Client: How does a nanobody grip a surface where lysines, a terminal glutamate and backbone polar groups lie among hydrophobic side chains? The target is the bacterial UPF0235 protein CL676_08670.

Target sequence: MKKVKVQVKPNSKHESVELGPSGEYLVRVNAPPVEGKANERVQALLAKHFGVAKSRVRLKTGGKSKLKIFEIDLE

Starting nanobody: EVQLVESGGGLVQAGGSLGLSCSASGLTFDLTYLGWYRQAPGKQREFVARISRGGRTNYADTVKGRFTISRDNAKNTVYLQMNSLKPEDTAVYYCSSFTIDDSDYWGQGTLVTVSS

Backbone model:
């Protein structure tokens, strides 16, 4: 399982996944900062970025915070 | 320190072929996933292909059937064979390495231009 640190920017007009200089991913989502909705968009964008099914991307920690850890199954 | 160095980029006509390679140093290849991403002007970087330590491959739908990823663990090298190239394939291509630990590594990129 690969772990990625994600900073989430909700309410963004343009969705994106960018790797920051400290190794964190900055993920912009077009979803409100209601935690469940933004996290679901982050899951989808990370799955696309890593080329895996969405079910292989799971929120591990930080469900309410903007800095989150997701696990990615790359197998 | 981990270093990824791409080579093989250049100008090619639509319908043509080009092979990219990426040399990796400072990694234990037995523990890493190797891949290729690309970034066209004005667009975000997108996944192209990945090969696991065990040789299992994954491709973006846009390149399936045209691109082939392979690796040579003895040479610490990953390859991307690109066939039937289209102008849409024009991008800077980046070699990537993802370890089980949280470290991600990227090369500097090599430009591929496909002319119509």
């Amino acid at each position: 399982m690969k772990k990625v640190k994600v900073q989430v920017k909700p309410n963004s007009k343009h969705e994106s996944v960018e790797l920051g200089p400290s190794g964190e991913y900055l993920v912009r989502v077009n979803a409100p900062p209601v935690e469940g909705k933004a996290n679901e968009r982050v899951q989808a964008l990370l799955a696309k970025h890593f080329g895996v099914a969405k079910s292989r991307v799971r929120l591990k920690t930080g469900g309410k915070s903007k800095l989150k850890i997701f696990e990615i199954d790359l197998e | 320190e981990v270093q990824l160095v791409e080579s093989g980029g250049g100008l090619v006509q639509a319908g043509g072929s080009l092979g990219l390679s990426c040399s990796a140093s400072g990694l234990t290849f037995d523990l890493t996933y190797l891949g290729w991403y690309r970034q066209a002007p004005g667009k975000q970087r997108e996944f192209v292909a990945r090969i696991s330590r065990g040789g299992r491959t994954n491709y973006a739908d846009t390149v399936k059937g045209r691109f082939t990823i392979s690796r040579d663990n003895a040479k610490n090298t990953v390859y991307l064979q690109m066939n039937s190239l289209k102008p849409e394939d024009t991008a800077v291509y980046y070699c990537s390495s993802f370890t089980i630990d949280d470290s991600d590594y990227w090369g500097q990129g090599t430009l591929v231009t496909v002319s119509s």

Consultant: It has to cover the hydrophobic groups while giving the polar ones partners to replace the water they lose. Every structure and binding outcome here is computed, not measured. Numbering runs sequentially along each chain, without an antibody scheme.

Client: Edits belong to the binder, and each variant is made from and compared with the best design so far. What does Asn58Lys + Ser103Arg do?

Consultant: It is predicted to bind better, and both edits carry forward. In CDR3, Ser103 has no steady contact, whereas the longer arginine hydrogen-bonds to the backbone of target Pro21 and rests against Gly23. CDR2 position 58 only grazes target Gly51 either way. Binder Thr99 and Ile100 also gain contacts at the target's N-terminus, while framework Gln44 loses a hydrogen bond. Arginine's reach is a plausible cause, though it isn't isolated.

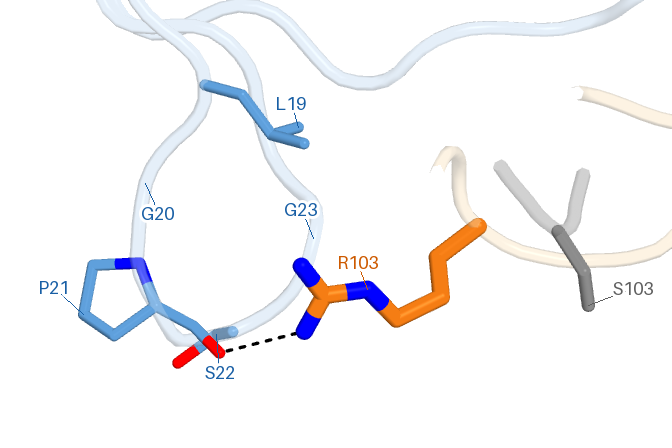
Ser103Arg beside target Leu19 to Gly23, with the old side chain gray, the new one orange and target residues blue. Throughout, dashed lines are the polar contacts of just the one model drawn; the text goes by what most predictions agree on, which may be fewer bonds.

Client: What about Arg56Tyr + Phe98Ser + Asp104Glu?

Consultant: Predicted binding is far worse, with no reliable pose. In CDR3, Phe98 lies against target Lys2 and Leu74, and Asp104 forms a salt bridge with Lys2 and a hydrogen bond with Tyr25. Serine offers little hydrophobic surface, and glutamate may overreach despite keeping the charge. CDR2's Arg56 only brushes target Glu75.

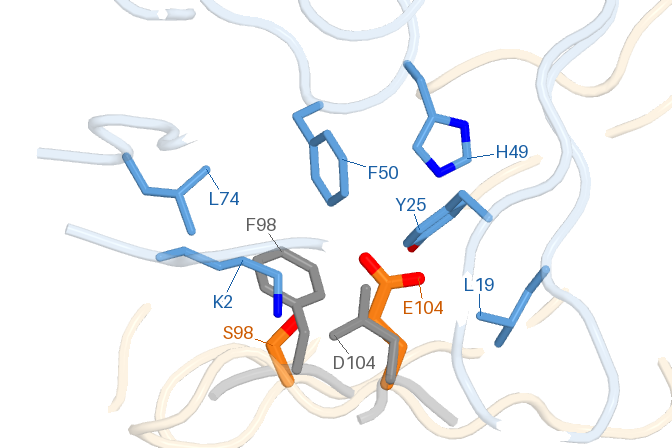
Asp104Glu and Phe98Ser, overlaid on the earlier pose, near target Lys2, Tyr25 and Leu74.

Client: And Arg50Asp + Arg103Glu + Asp104Tyr?

Consultant: This variant is also expected to bind far worse, and cannot be placed confidently. CDR2's Arg50 donates a hydrogen bond to the backbone of target Phe50, as Arg103 does at Pro21. Carboxylates cannot donate to backbone carbonyls, and tyrosine cannot supply the salt bridge to target Lys2.

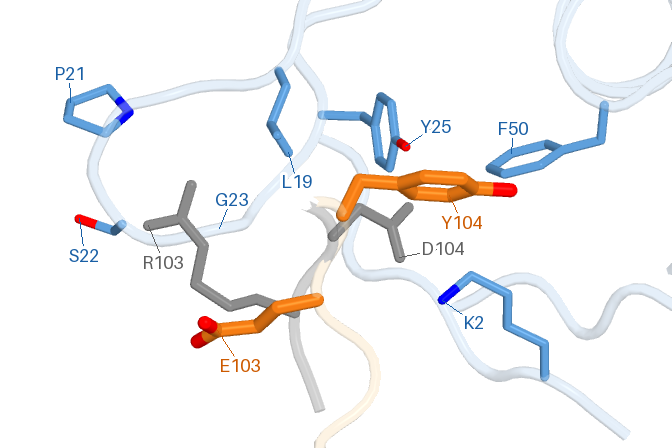
Asp104Tyr and Arg103Glu, overlaid on the earlier pose, near target Lys2, Pro21 and Tyr25.

Client: How does Tyr33Phe + Arg50Ile fare?

Consultant: Far worse in the predictions, without a dependable pose. CDR1's Tyr33 sits against target Leu74 and hydrogen-bonds to Glu75. Phenylalanine keeps the ring but lacks the hydroxyl, and isoleucine has no donor for the backbone of target Phe50. This patch seems to need more than hydrophobic cover.

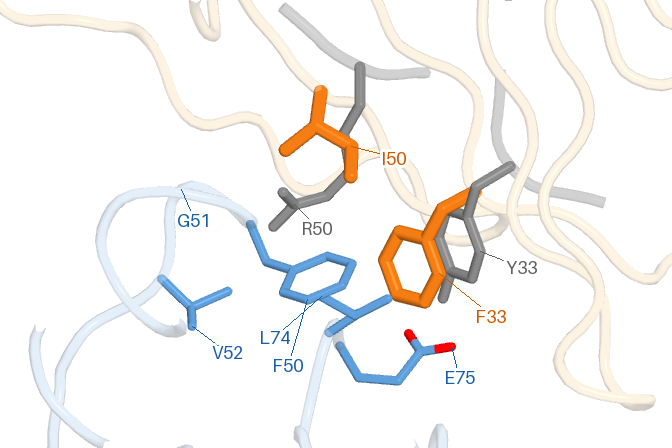
Arg50Ile and Tyr33Phe near target Phe50, Leu74 and Glu75.

Client: What happens with Arg50Leu + Asp104Tyr?

Consultant: Modelled binding is much worse, and the placement is uncertain. The edits remove the hydrogen bond to target Phe50 and the charge pairing with Lys2, so either loss could be responsible.

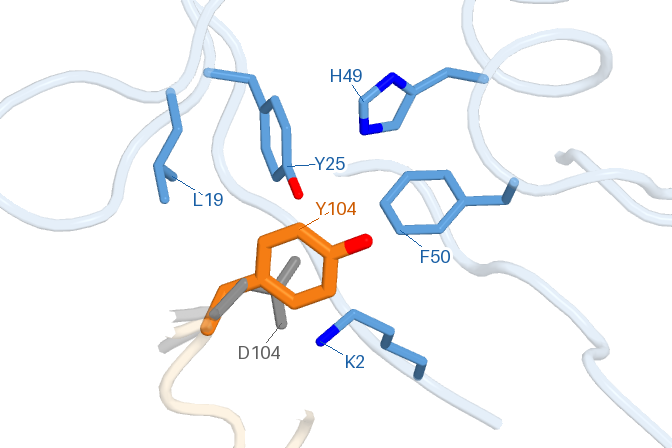
Asp104Tyr, overlaid on the earlier pose, near target Lys2 and Tyr25.

Client: And Thr99Gly + Ile100Leu, in CDR3?

Consultant: It is predicted to bind about the same, so neither edit is kept. Position 99 hydrogen-bonds to target Lys2 through its own backbone, which glycine still does. Ile100 rests on target Met1 and Lys2, while leucine only skims these and Lys3. Binder Arg103 and Asp104 lose some packing too, at no evident cost.

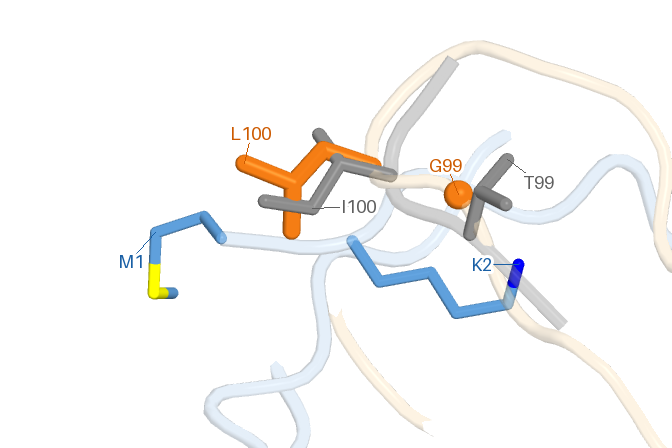
Ile100Leu and Thr99Gly beside target Met1 and Lys2.

Client: What about Tyr33Leu + Arg50Tyr + Asp104Val?

Consultant: The prediction is far worse binding, with no trustworthy pose. Leucine cannot hydrogen-bond to target Glu75, nor valine to Lys2 or Tyr25. Tyrosine at 50 has a donor, but its rigid ring may not deliver it where arginine does.

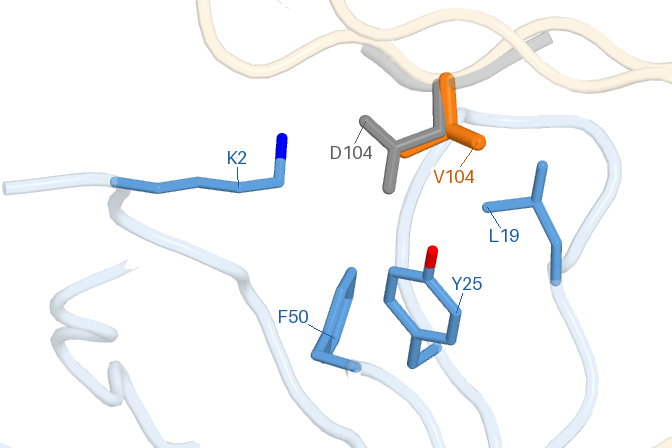
Asp104Val, overlaid on the earlier pose, near target Lys2 and Tyr25.

Client: Tyr33Pro + Phe98Gly?

Consultant: That pair is computed to bind far worse, and its position is unresolved. Both rings that cover target Leu74 disappear, along with the hydroxyl that meets Glu75. Proline and glycine could also alter the loops' shapes.

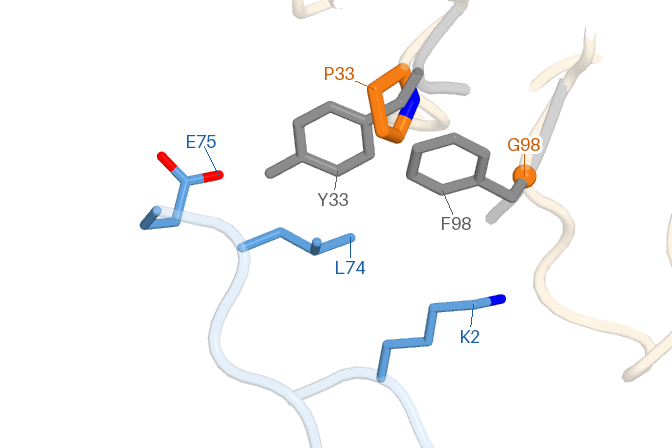
Tyr33Pro and Phe98Gly, overlaid on the earlier pose, near target Lys2, Leu74 and Glu75.

Client: How about Arg53Ser + Thr99Gly?

Consultant: Predicted binding is essentially unchanged, and the edits are not retained. CDR2 position 53 makes no lasting contact with either side chain, and Gly99 again keeps the backbone bond to target Lys2. Binder Arg103's packing against target Gly23 is lost, apparently harmlessly.

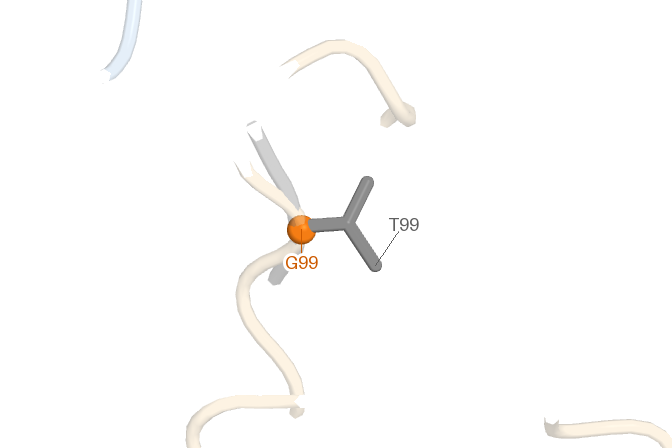
Thr99Gly, with no target residue close enough to be drawn.

Client: And Arg50Tyr + Arg103Thr?

Consultant: It is expected to bind far worse, with no convincing pose. The two arginines reach the target backbone at Phe50 and Pro21. Both replacements have hydroxyls, but probably lack the combination of length and flexibility to do the same.

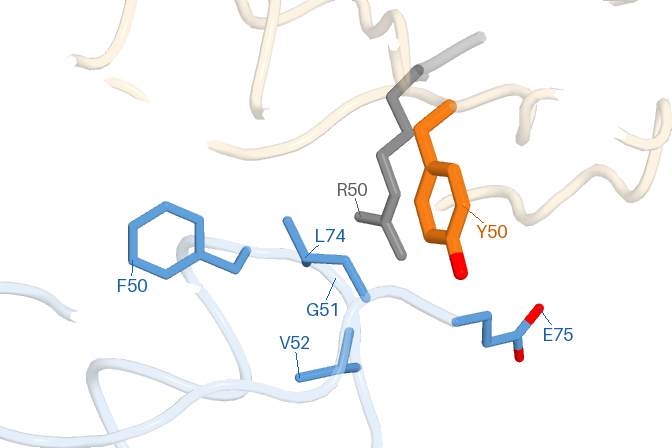
Arg50Tyr near target Phe50, Gly51 and Leu74.

Client: What does Tyr33Asn + Asp104Tyr give?

Consultant: Much worse predicted binding, again without a reliable placement. Asparagine is polar but may be too short to cover target Leu74 and reach Glu75. Tyrosine at 104 gives up the negative charge facing target Lys2.

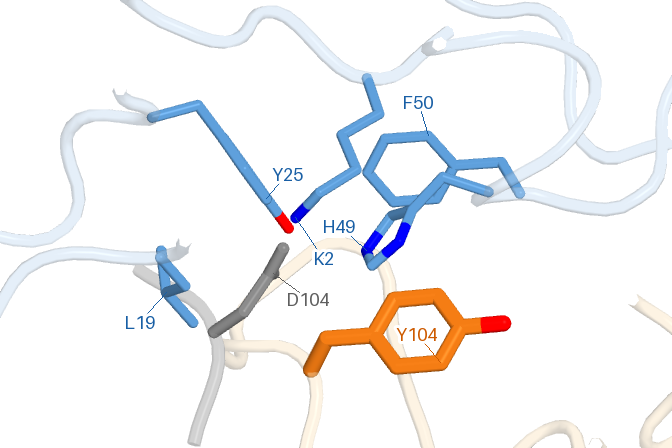
Asp104Tyr near target Lys2, Leu19 and Tyr25.

Client: And Leu31Ile + Phe98Ile + Ile100Leu?

Consultant: This variant is predicted to bind better and becomes the best design so far. Ile98 keeps phenylalanine's contact with target Lys2 but trades Leu74 for Phe50, so an aromatic ring seems unnecessary there. Leu100 lies against target Lys2 and gives up Met1. CDR1 position 31 has no steady contact before or after. A closer CDR3 fit is possible, but no edit can be credited alone.

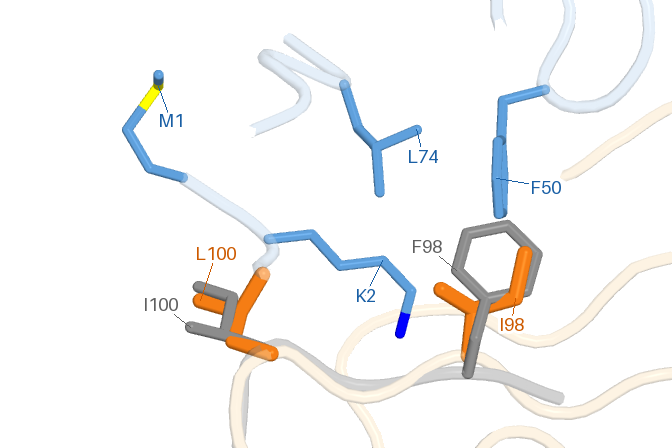
Phe98Ile and Ile100Leu near target Met1, Lys2, Phe50 and Leu74.

Client: What about Tyr33Glu + Arg50Ile + Leu100Met?

Consultant: It is modelled as binding far worse, with no dependable pose. Glutamate would put a negative charge near target Glu75. Isoleucine forfeits Arg50's hydrogen bonds, which now reach the backbone of both target Phe50 and Leu74. Methionine's effect beside target Lys2 cannot be separated out.

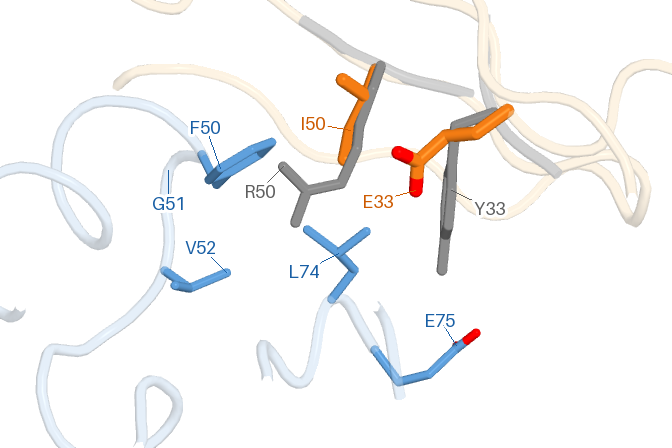
Arg50Ile and Tyr33Glu, overlaid on the earlier pose, near target Phe50, Leu74 and Glu75.

Client: How does Arg50Phe + Thr99Gln + Leu100Gln do?

Consultant: Far worse, by prediction. Phenylalanine at 50 rests against target Leu74 but makes neither of arginine's hydrogen bonds, which suggests that packing is a poor substitute. Gln99 keeps the backbone bond to target Lys2, while position 100 shifts from Lys2 to Met1.

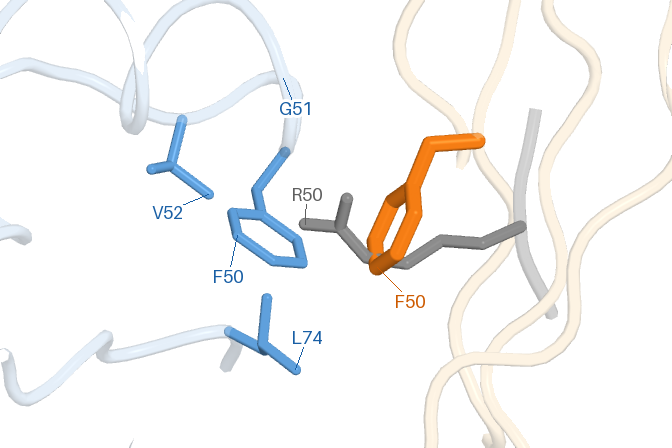
Arg50Phe near target Phe50, Gly51 and Leu74.

Client: Phe29Ser + Thr99Gly?

Consultant: Predicted binding is better, and both edits carry forward. CDR1 position 29 has no steady target contact either way, and Gly99 preserves the bond to target Lys2, so the contacts don't explain the gain. The earlier variants with Thr99Gly came out level, so it may depend on Phe29Ser or on the changed neighbours in CDR3.

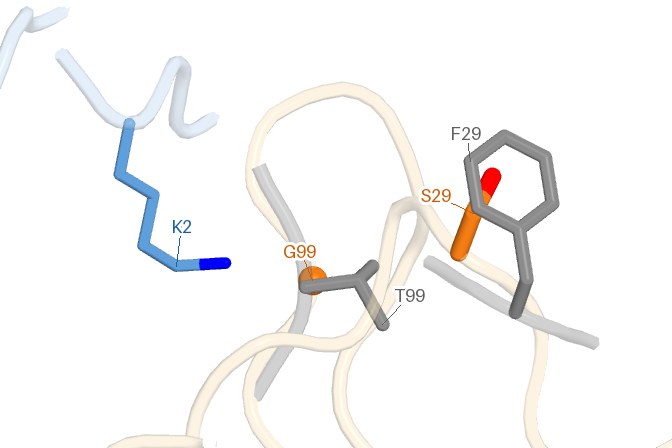
Thr99Gly and Phe29Ser, with target Lys2 drawn.

Client: And Tyr33Phe + Ile98Leu + Leu100Pro?

Consultant: It is predicted to bind far worse. Phe33 touches target Leu74 and Glu75 but loses the hydrogen bond, and position 98 moves from Lys2 to Leu74. Leu100 has a backbone-to-backbone hydrogen bond with target Lys3; proline, which lacks an amide hydrogen, loses it and only grazes Lys2. Binder Arg103 also lets go of target Pro21 and Gly23. New hydrogen bonds from binder Gln44 and Asp101 apparently don't compensate.

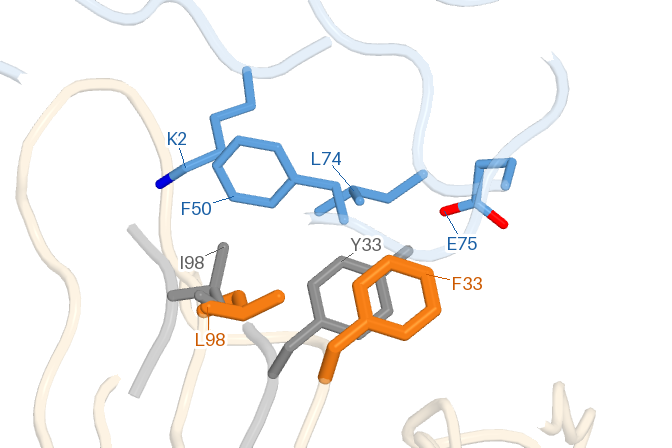
Tyr33Phe and Ile98Leu near target Lys2, Phe50, Leu74 and Glu75.

Client: Which design is best overall?

Consultant: The one carrying Phe29Ser + Leu31Ile + Asn58Lys + Phe98Ile + Thr99Gly + Ile100Leu + Ser103Arg. It is predicted to bind far better than the starting nanobody, with a confidently modelled interface.

Final sequence: EVQLVESGGGLVQAGGSLGLSCSASGLTSDITYLGWYRQAPGKQREFVARISRGGRTKYADTVKGRFTISRDNAKNTVYLQMNSLKPEDTAVYYCSSIGLDDRDYWGQGTLVTVSS

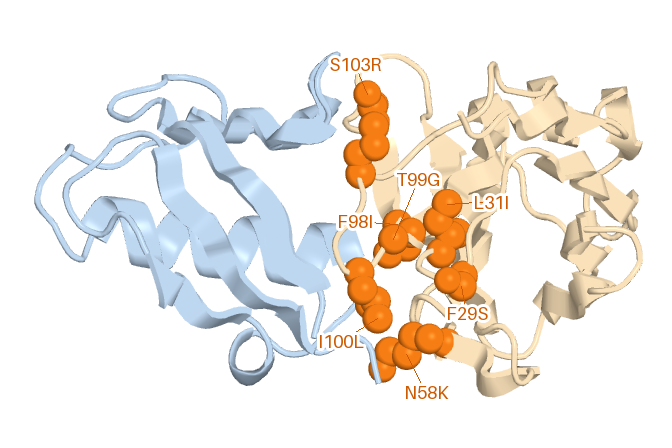
The final complex, with the target pale blue, the binder pale orange and side chains that differ from the start as orange spheres.

Client: So what does this target want from a binder?

Consultant: The predictions favor a CDR3 that surrounds target Lys2, with hydrophobic side chains at 98 and 100, backbone hydrogen bonds from 99 and 100, and Asp104 pairing with the lysine and with Tyr25. They favor long, flexible donors for the target's backbone: Arg50 at Phe50 and Leu74, and Arg103 at Pro21. Binder Tyr33 supplies a ring for target Leu74 and a hydroxyl for Glu75. Framework Tyr37, Gln44, Phe47 and Trp106, never edited, contact target His49, Ser16, Gly51 and Leu19.

The predictions disfavor replacing Tyr33, Arg50 or Asp104, since every variant that does so fares far worse, although always with other edits present. Serine or glycine at 98 and proline at 100 also look risky. Positions 29, 31, 53 and 58, and the side chain at 99, appear to leave more room for change.